# Binder notebook: two helices against a CENP-V/GFA domain

## The starting design

The target was a CENP-V/GFA domain-containing protein from Gammaproteobacteria; the sequence used may be one domain of it.

Target sequence: MNDKITGRCACGGVTYSTVAEPQFTLICHCRQCQRISGSGHAAQFAVPVDQTEVEGKVTFYDQIAESGNTVSSGFCPVCGSPMFKKTSRMPEIYFFHAATMDDPSAFKPQMVVYEVAKQPWDHVDPAIPRK

The binder was a 77-residue minibinder, and two of its helices faced the target.

Starting binder sequence: SASERMALMWRMMDRVMEKVEERVRRRREEREEKGEEITEEEEAELMDRVFQDLFDEGFPEFLKEVRALEDAKKASG

Here is the predicted structure of the unmutated complex.
């Protein structure tokens, strides 16, 4: 029996739950992920929108990529916690920040991506497969 | 199987990174043709933006491949 994954922003004004098993779990070191997360990387898991409920007010910071893809970074407007990414290419997927999980120890990253941008002070478990 | 899904993840990331390298190389060549140089910092920033865009393009295709693999195993097993 799989348990729901639940999470919230720092102030509790935004909450979510999903019955889905994550479709991909990753640690990304790209500079945008560093800036959006406020850390050396973003740890994220991907779940279907149609199996996930989000409550509370989420504000978005939108960027338009050269391809025309709109990348939306959702955050709590009260406490500023980054919550998830959505894109116009994948309207059916949330990429939630793992640090927002109620039980973040359940996050199991499958891959470290874009390690070329990793900061020298950001230590990530070397046993996780890298690309 | 878990090993087959990981192989699909790996192939998706290989495709993404190959496209990133190609796109960055093409942009550098375009700048050089105009008599311009691209700094290491500019190239790194370009590579970062291109990576995000190409990952978002490739991930839906990866999900389709995973679904097709699972459907084929269900039909055969």
């Amino acid at each position: 029996m799989n348990d729901k994954i639940t999470g919230r922003c720092a102030c509790g004004g935004v909450t979510y739950s999903t019955v889905a098993e994550p479709q991909f779990t990753l640690i990304c070191h790209c500079r945008q992920c560093q800036r959006i997360s406020g850390s050396g990387h973003a740890a994220q898991f991907a779940v279907p929108v149609d199996q996930t409920e989000v409550e509370g007010k989420v504000t978005f910071y939108d960027q338009i990529a050269e391809s025309g893809n709109t990348v939306s970074s959702g955050f709590c407007p009260v406490c500023g916690s980054p919550m998830f990414k959505k894109t116009s290419r994948m309207p059916e997927i949330y990429f939630f920040h793992a640090a927002t999980m109620d039980d973040p120890s359940a996050f199991k990253p499958q891959m470290v991506v874009y390690e070329v941008a990793k900061q020298p002070w950001d230590h990530v478990d070397p046993a996780i497969p890298r690309k | 199987s878990a090993s087959e899904r990981m192989a699909l993840m790996w192939r998706m990331m290989d495709r993404v990174m190959e496209k990133v390298e190609e796109r960055v190389r093409r942009r550098r060549e375009e700048r050089e043709e105009k008599g311009e140089e691209i700094t290491e910092e500019e190239e790194a920033e370009l590579m970062d933006r291109v990576f995000q865009d190409l990952f978002d393009e490739g991930f839906p295709e990866f999900l389709k491949e995973v679904r097709a693999l699972e459907d084929a195993k269900k039909a055969s097993g």

On helix 1, binder M9 and M12 lay against target F24, W10 covered M111, P129, R130 and K131, and D14 formed a salt bridge with K131. Helix 2 carried most of the remaining contacts. F55 and F59 sat among target F24, A46, M90 and F95, L63 lay against Q23 and I93, and D53 and D56 made polar contacts with S67, N69 and K85. The target surface was therefore mixed, with greasy patches bordered by charge.

Structures and outcomes alike were computed, so experiments could show different effects on binding. Each mutant was compared with the working design, the best one so far.

## L to Q at position 63

This swap was on helix 2, where the binder's L63 packed against target Q23 and I93.

Logged L to Q at position 63. Predicted affinity for the target: much worsened. The working design stayed as it was.

Q63 formed a hydrogen bond with target Q23 but lost the packing on I93. The likely reason is that a polar side chain was a poor replacement for a greasy one beside isoleucine.

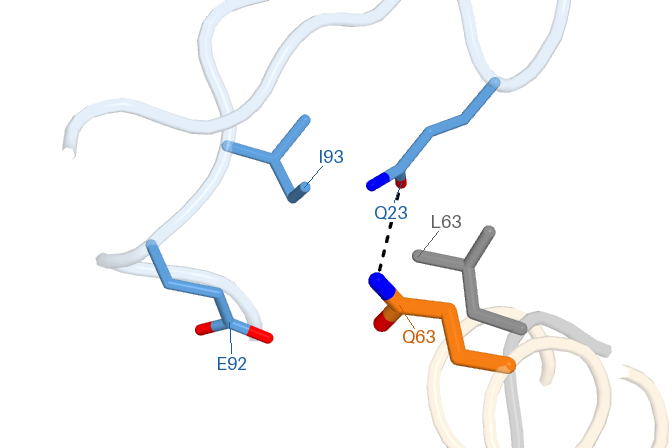
L to Q at position 63, with the old side chain in gray, the new one in orange and target residues Q23, E92 and I93 in blue. Dashes in these pictures mark polar contacts in a single prediction; the text goes by what most predictions agree on, which may be fewer bonds.

## F to W at position 55

Binder F55, on helix 2, packed between two aromatic target residues, F24 and F95.

Following F to W at position 55, the target was predicted to be bound far worse than by the working design, which was kept.

W55 packed on target L26 instead, and its contacts with F24 and F95 were gone. Tryptophan is still aromatic but larger, so size is the probable problem: the site seemed to suit a phenyl ring better.

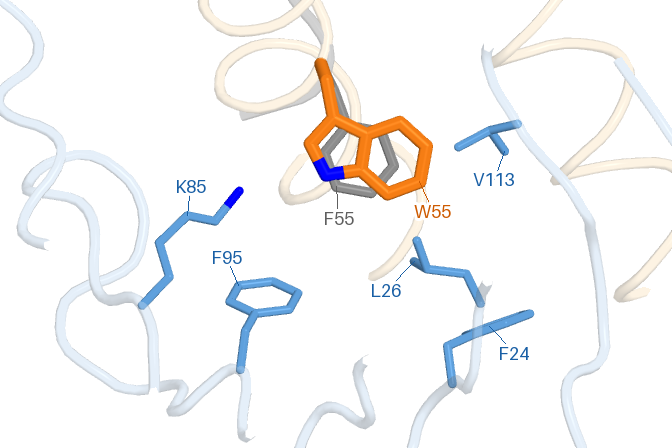
F to W at position 55, shown with target residues F24, L26, K85, F95 and V113.

## D to T at 53, E to Q at 57 and L to T at 63

Three helix 2 swaps were made together. Binder D53 packed on target A65 and hydrogen-bonded to S67, through both that residue's side chain and its backbone. E57 packed on R89, and L63 on Q23 and I93.

Following the three swaps, the complex with the target was predicted to be far less stable. The working design was unchanged.

The new side chains were not placed reliably enough to read their contacts. The set removed two acids and a greasy residue, which may explain the loss, but the shares of the three swaps could not be separated.

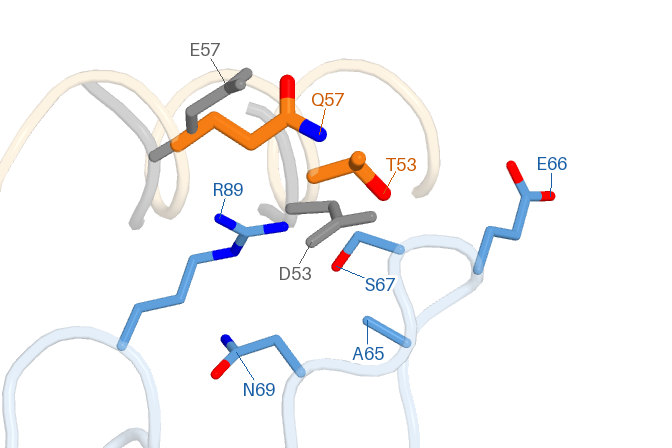
D to T at position 53 and E to Q at position 57, shown with target residues A65, E66, S67, N69 and R89.

## D to S at position 48

Binder D48, on helix 2, packed on target C30 and R31. Its side chain hydrogen-bonded to the backbone of R31 and Q32, and its own backbone bonded to Y114.

On the matter of D to S at position 48, predicted binding improved. This mutant became the working design.

S48 kept the packing and the bond to the R31 backbone, but lost those to Q32 and Y114. Nearby, binder E41 and E45 now formed salt bridges with target R31, and E45 also with R35. These new charge pairs may have more than repaid the lost hydrogen bonds.

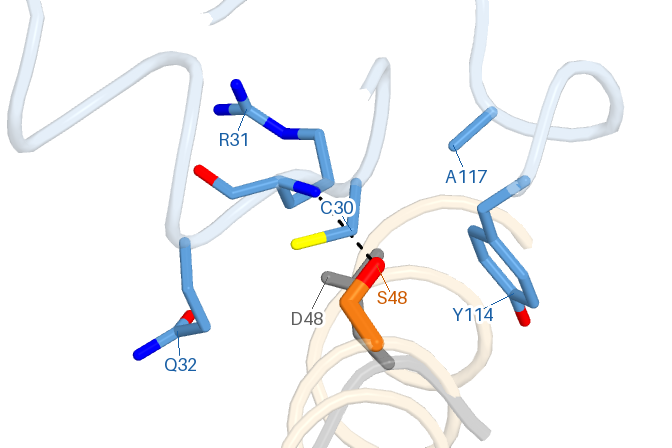
D to S at position 48, shown with target residues C30, R31, Q32, Y114 and A117.

## D to H at position 53

Here D53 was swapped alone. In the working design it still packed on target A65 and hydrogen-bonded to S67.

Logged D to H at position 53. Predicted affinity for the target: much worsened. The working design, with S48, was retained.

H53 lost the contacts with A65 and S67 and made only a marginal one with R89. Histidine is bulkier and lacks aspartate's negative charge, so it probably could not take over the acid's polar role.

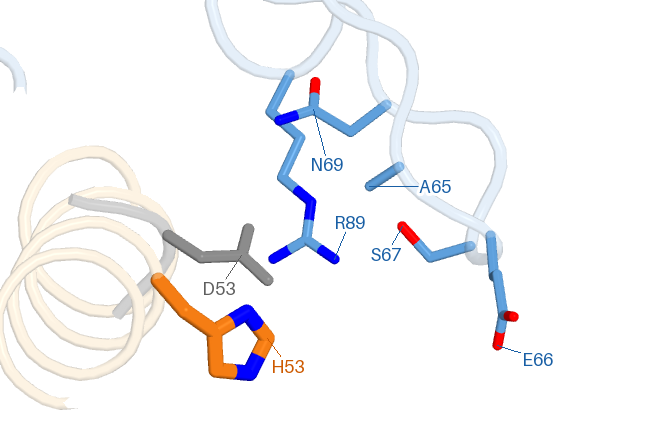
D to H at position 53, shown with target residues A65, E66, S67, N69 and R89.

## R to Y at 27, E to W at 57 and F to M at 59

This mutant combined one helix 1 swap with two on helix 2. Binder R27 formed a salt bridge with target E66, E57 packed on R89, and F59 packed on F24, A46, M90 and F95.

Following these swaps, the target was predicted to be bound worse than by the working design, which stayed in place.

Y27 and W57 had only slight contact with E66 and R89. M59 still packed on F24 and M90 but not on A46 or F95. Losing an aromatic ring from a partly aromatic site may have contributed, though the swaps were not tested apart.

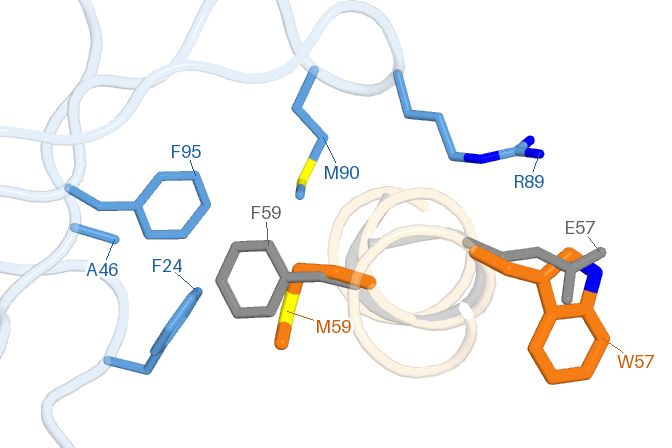
F to M at position 59 and E to W at position 57, shown with target residues F24, A46, R89, M90 and F95.

## R to V at position 27

Binder R27 was then swapped alone, removing the positive charge that paired with target E66.

Following R to V at position 27, the complex with the target was predicted to be about equally stable. The working design was not replaced.

V27 had no lasting contact with the target, and binder D53 lost its bond to the S67 backbone. The salt bridge at 27 therefore seemed to add little in this model.

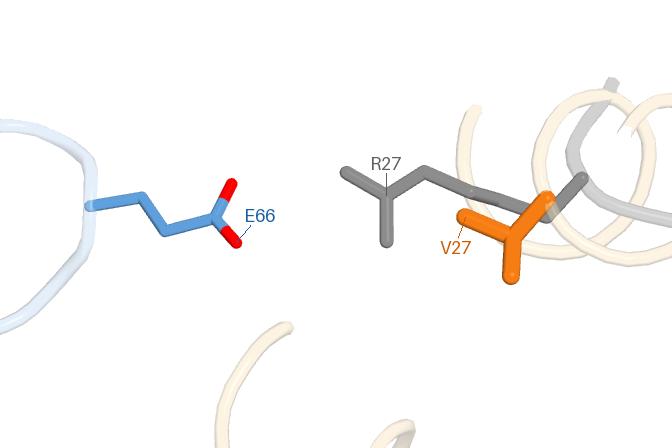
R to V at position 27, shown with target residue E66.

## D to Y at 14, E to L at 41 and F to S at 59

Binder D14 and E41 formed salt bridges with target K131 and R31, while F59 filled the site lined by F24, A46, M90 and F95. All three were swapped at once.

On the matter of these three swaps, predicted binding suffered badly. The working design was kept.

The new side chains had no dependable placement, so no contacts could be assigned. Two acids facing positive residues were gone, as was a large aromatic. Any of these losses could have mattered.

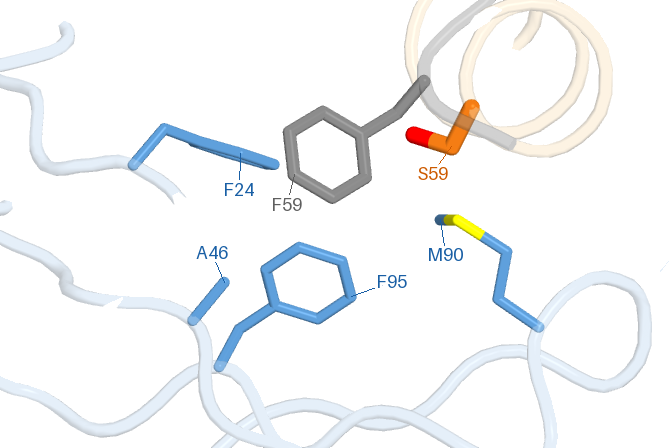
F to S at position 59, shown with target residues F24, A46, M90 and F95.

## M to N at 17, R to K at 23 and A to M at 44

Binder M17, on helix 1, packed on target Y114. R23 sat near E66 and A44 near R31, both with only slight contact.

Logged M to N at 17, R to K at 23 and A to M at 44. Predicted affinity for the target: improved. This mutant became the working design, now also carrying N17, K23 and M44.

M44 packed on target R31, V116 and A117, and K23 formed a salt bridge with E66. N17 only grazed K131. The longer, greasy side chain at 44 is a plausible source of the gain, but the trial did not isolate it.

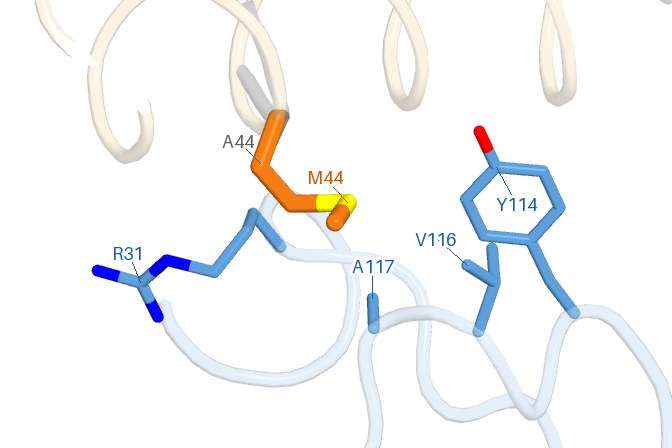
A to M at position 44, shown with target residues R31, Y114, V116 and A117.

## M to F at 9, T to S at 39 and R to E at 49

Binder M9 packed on target F24 and Q110, T39 lay in a loop without lasting target contact, and R49 packed on Q32.

Following these swaps, the target was predicted to be bound about as well as by the working design, which was left unchanged.

F9 kept F24 and exchanged Q110 for M111. S39 still had no lasting contact, and E49 stayed on Q32, adding a hydrogen bond from its backbone. One greasy side chain had replaced another at 9, which fits the small net effect.

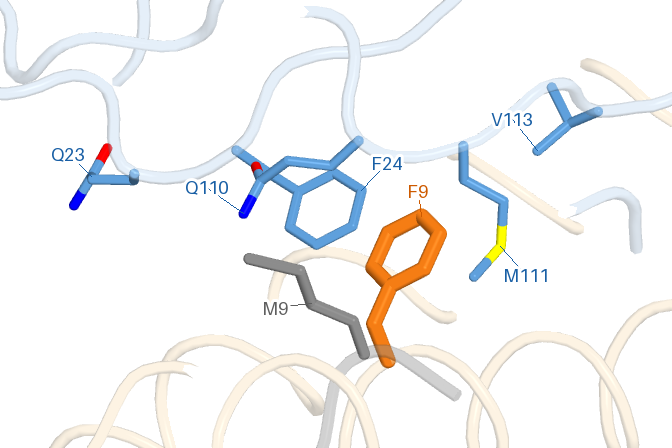
M to F at position 9, shown with target residues Q23, F24, Q110, M111 and V113.

## W to S at position 10

Binder W10, on helix 1, packed on target M111, P129 and K131.

Following W to S at position 10, the complex with the target was predicted to be about equally stable. The working design stood.

S10 lost the packing but hydrogen-bonded to K131. That bond may have offset part of the loss; even so, the contacts do not fully explain why so large a side chain could be spared.

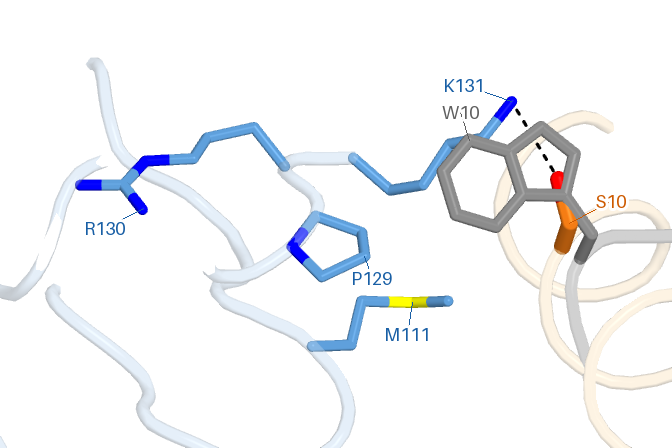
W to S at position 10, shown with target residues M111, P129, R130 and K131.

## W to Y at 10, D to S at 53 and F to M at 59

Binder W10 was swapped again, together with D53, which bonded to target S67, and F59, which packed on F24, A46, M90 and F95.

On the matter of these swaps, predicted binding suffered badly, and the working design remained.

Y10 kept W10's packing and added a hydrogen bond to the backbone of Q110. S53 had only faint contact with A65, E66 and S67, and M59 lost A46 and F95. The damage more likely came from 53, 59 or both than from 10, though the trial could not divide it.

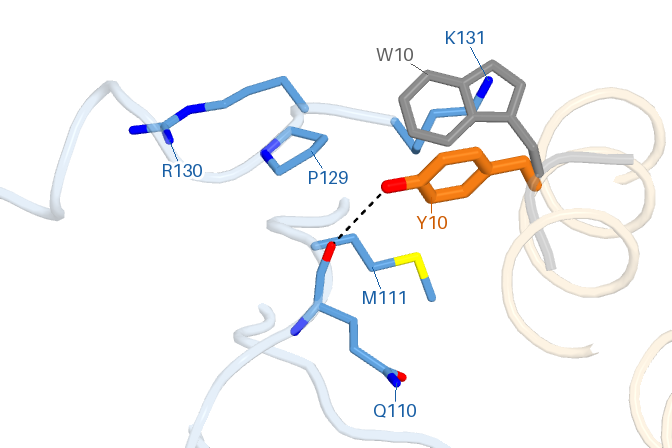
W to Y at position 10, shown with target residues Q110, M111, P129, R130 and K131.

## M to A at position 47

Binder M47, on helix 2, had only slight contact with target Y114 in the working design.

Logged M to A at position 47. Predicted affinity for the target: about maintained. The working design was not replaced.

A47 touched Y114 just as lightly. With so little contact to lose, trimming the side chain probably cost little.

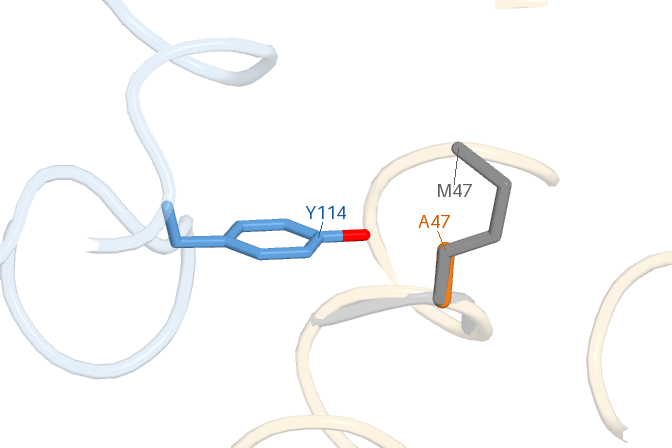
M to A at position 47, shown with target residue Y114.

## R to N at position 49

Binder R49, on helix 2, packed on target Q32.

Following R to N at position 49, the target was predicted to be bound about as well as by the working design, which was kept.

The shorter N49 only skimmed Q32, while the backbone of binder M47 gained a hydrogen bond to Y114. Packing at 49 appeared to matter little.

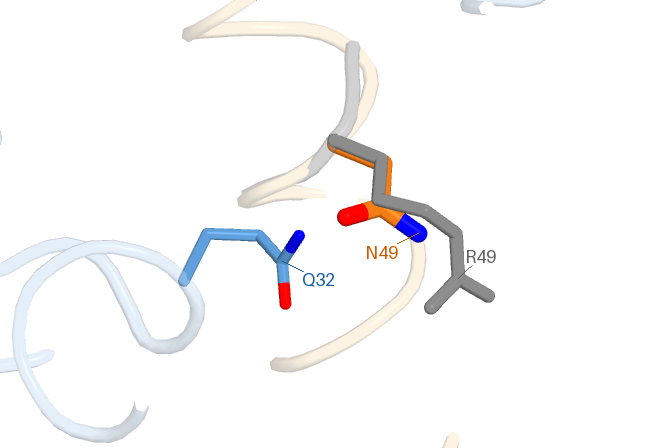
R to N at position 49, shown with target residue Q32.

## R to E at position 49

The same residue was next swapped for an acid, reversing its charge.

Following R to E at position 49, the complex with the target was predicted to be about equally stable. The working design did not change.

E49 packed on target Q32 as R49 had. Q32 is uncharged, which may be why the sign of the charge made little difference.

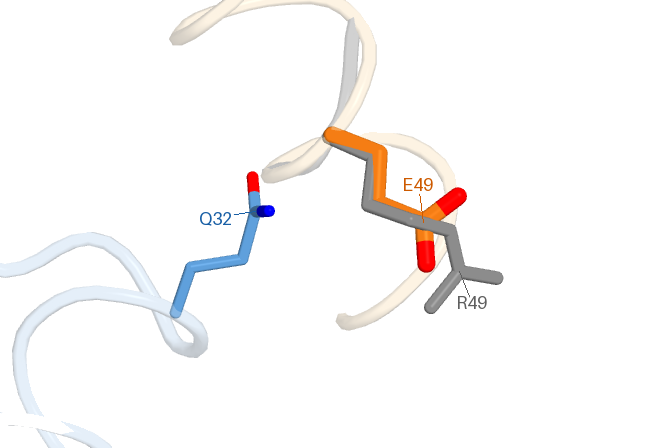
R to E at position 49, shown with target residue Q32.

## E to S at position 41

Binder E41, on helix 2, formed a salt bridge with target R31.

On the matter of E to S at position 41, predicted binding was about unaffected, so the working design stayed.

S41 had no lasting target contact. Binder E45 also paired with R31 in the working design, which may have made the bridge from E41 dispensable.

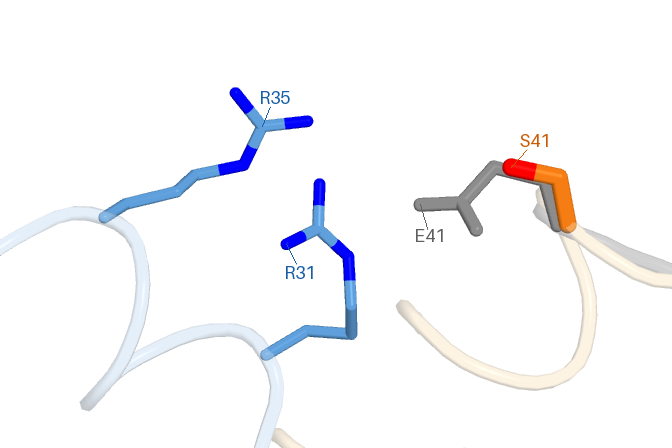
E to S at position 41, shown with target residues R31 and R35.

## The final design

The best design overall was the working design carrying N17, K23, M44 and S48. It was predicted to bind far better than the start, with a confidently modelled interface.

Final binder sequence: SASERMALMWRMMDRVNEKVEEKVRRRREEREEKGEEITEEEEMELMSRVFQDLFDEGFPEFLKEVRALEDAKKASG

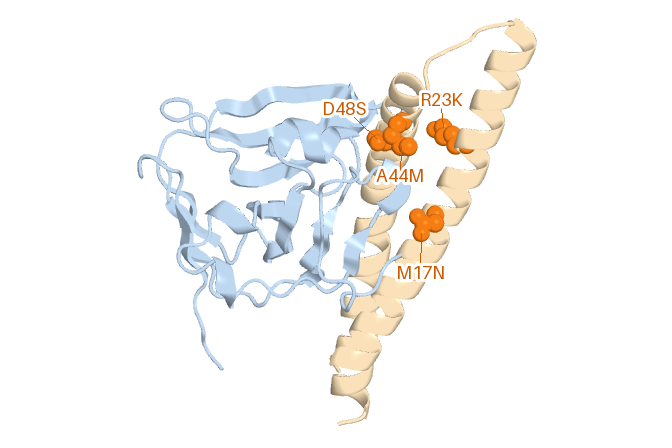
The whole final complex, with the target in pale blue, the binder in pale orange and the side chains that differ from the start as orange spheres.

## What this target wants from a binder

The predictions favor a greasy helix 2 face with well-placed acids. Position 55 wants phenylalanine against target F24 and F95; the larger tryptophan was predicted to be much worse. Position 63 wants a greasy side chain such as leucine beside I93, and glutamine there was costly. Phenylalanine also looks best at 59, although methionine and serine were tried there only alongside other swaps.

Position 53 favors aspartate facing S67. Histidine alone was strongly disfavored, and the mutants with threonine or serine also fared badly, though in company. At 48, near R31, serine was preferred to aspartate. Methionine at 44, reaching V116 and A117, is promising but unproven by itself.

Other positions look tolerant: 10 accepted serine, 27 valine, 41 serine, 47 alanine, and 49 either asparagine or glutamate, each with little predicted change. These are safer places to vary the sequence. The main things to avoid are polar replacements at 63, extra bulk at 55 and loss of the acid at 53.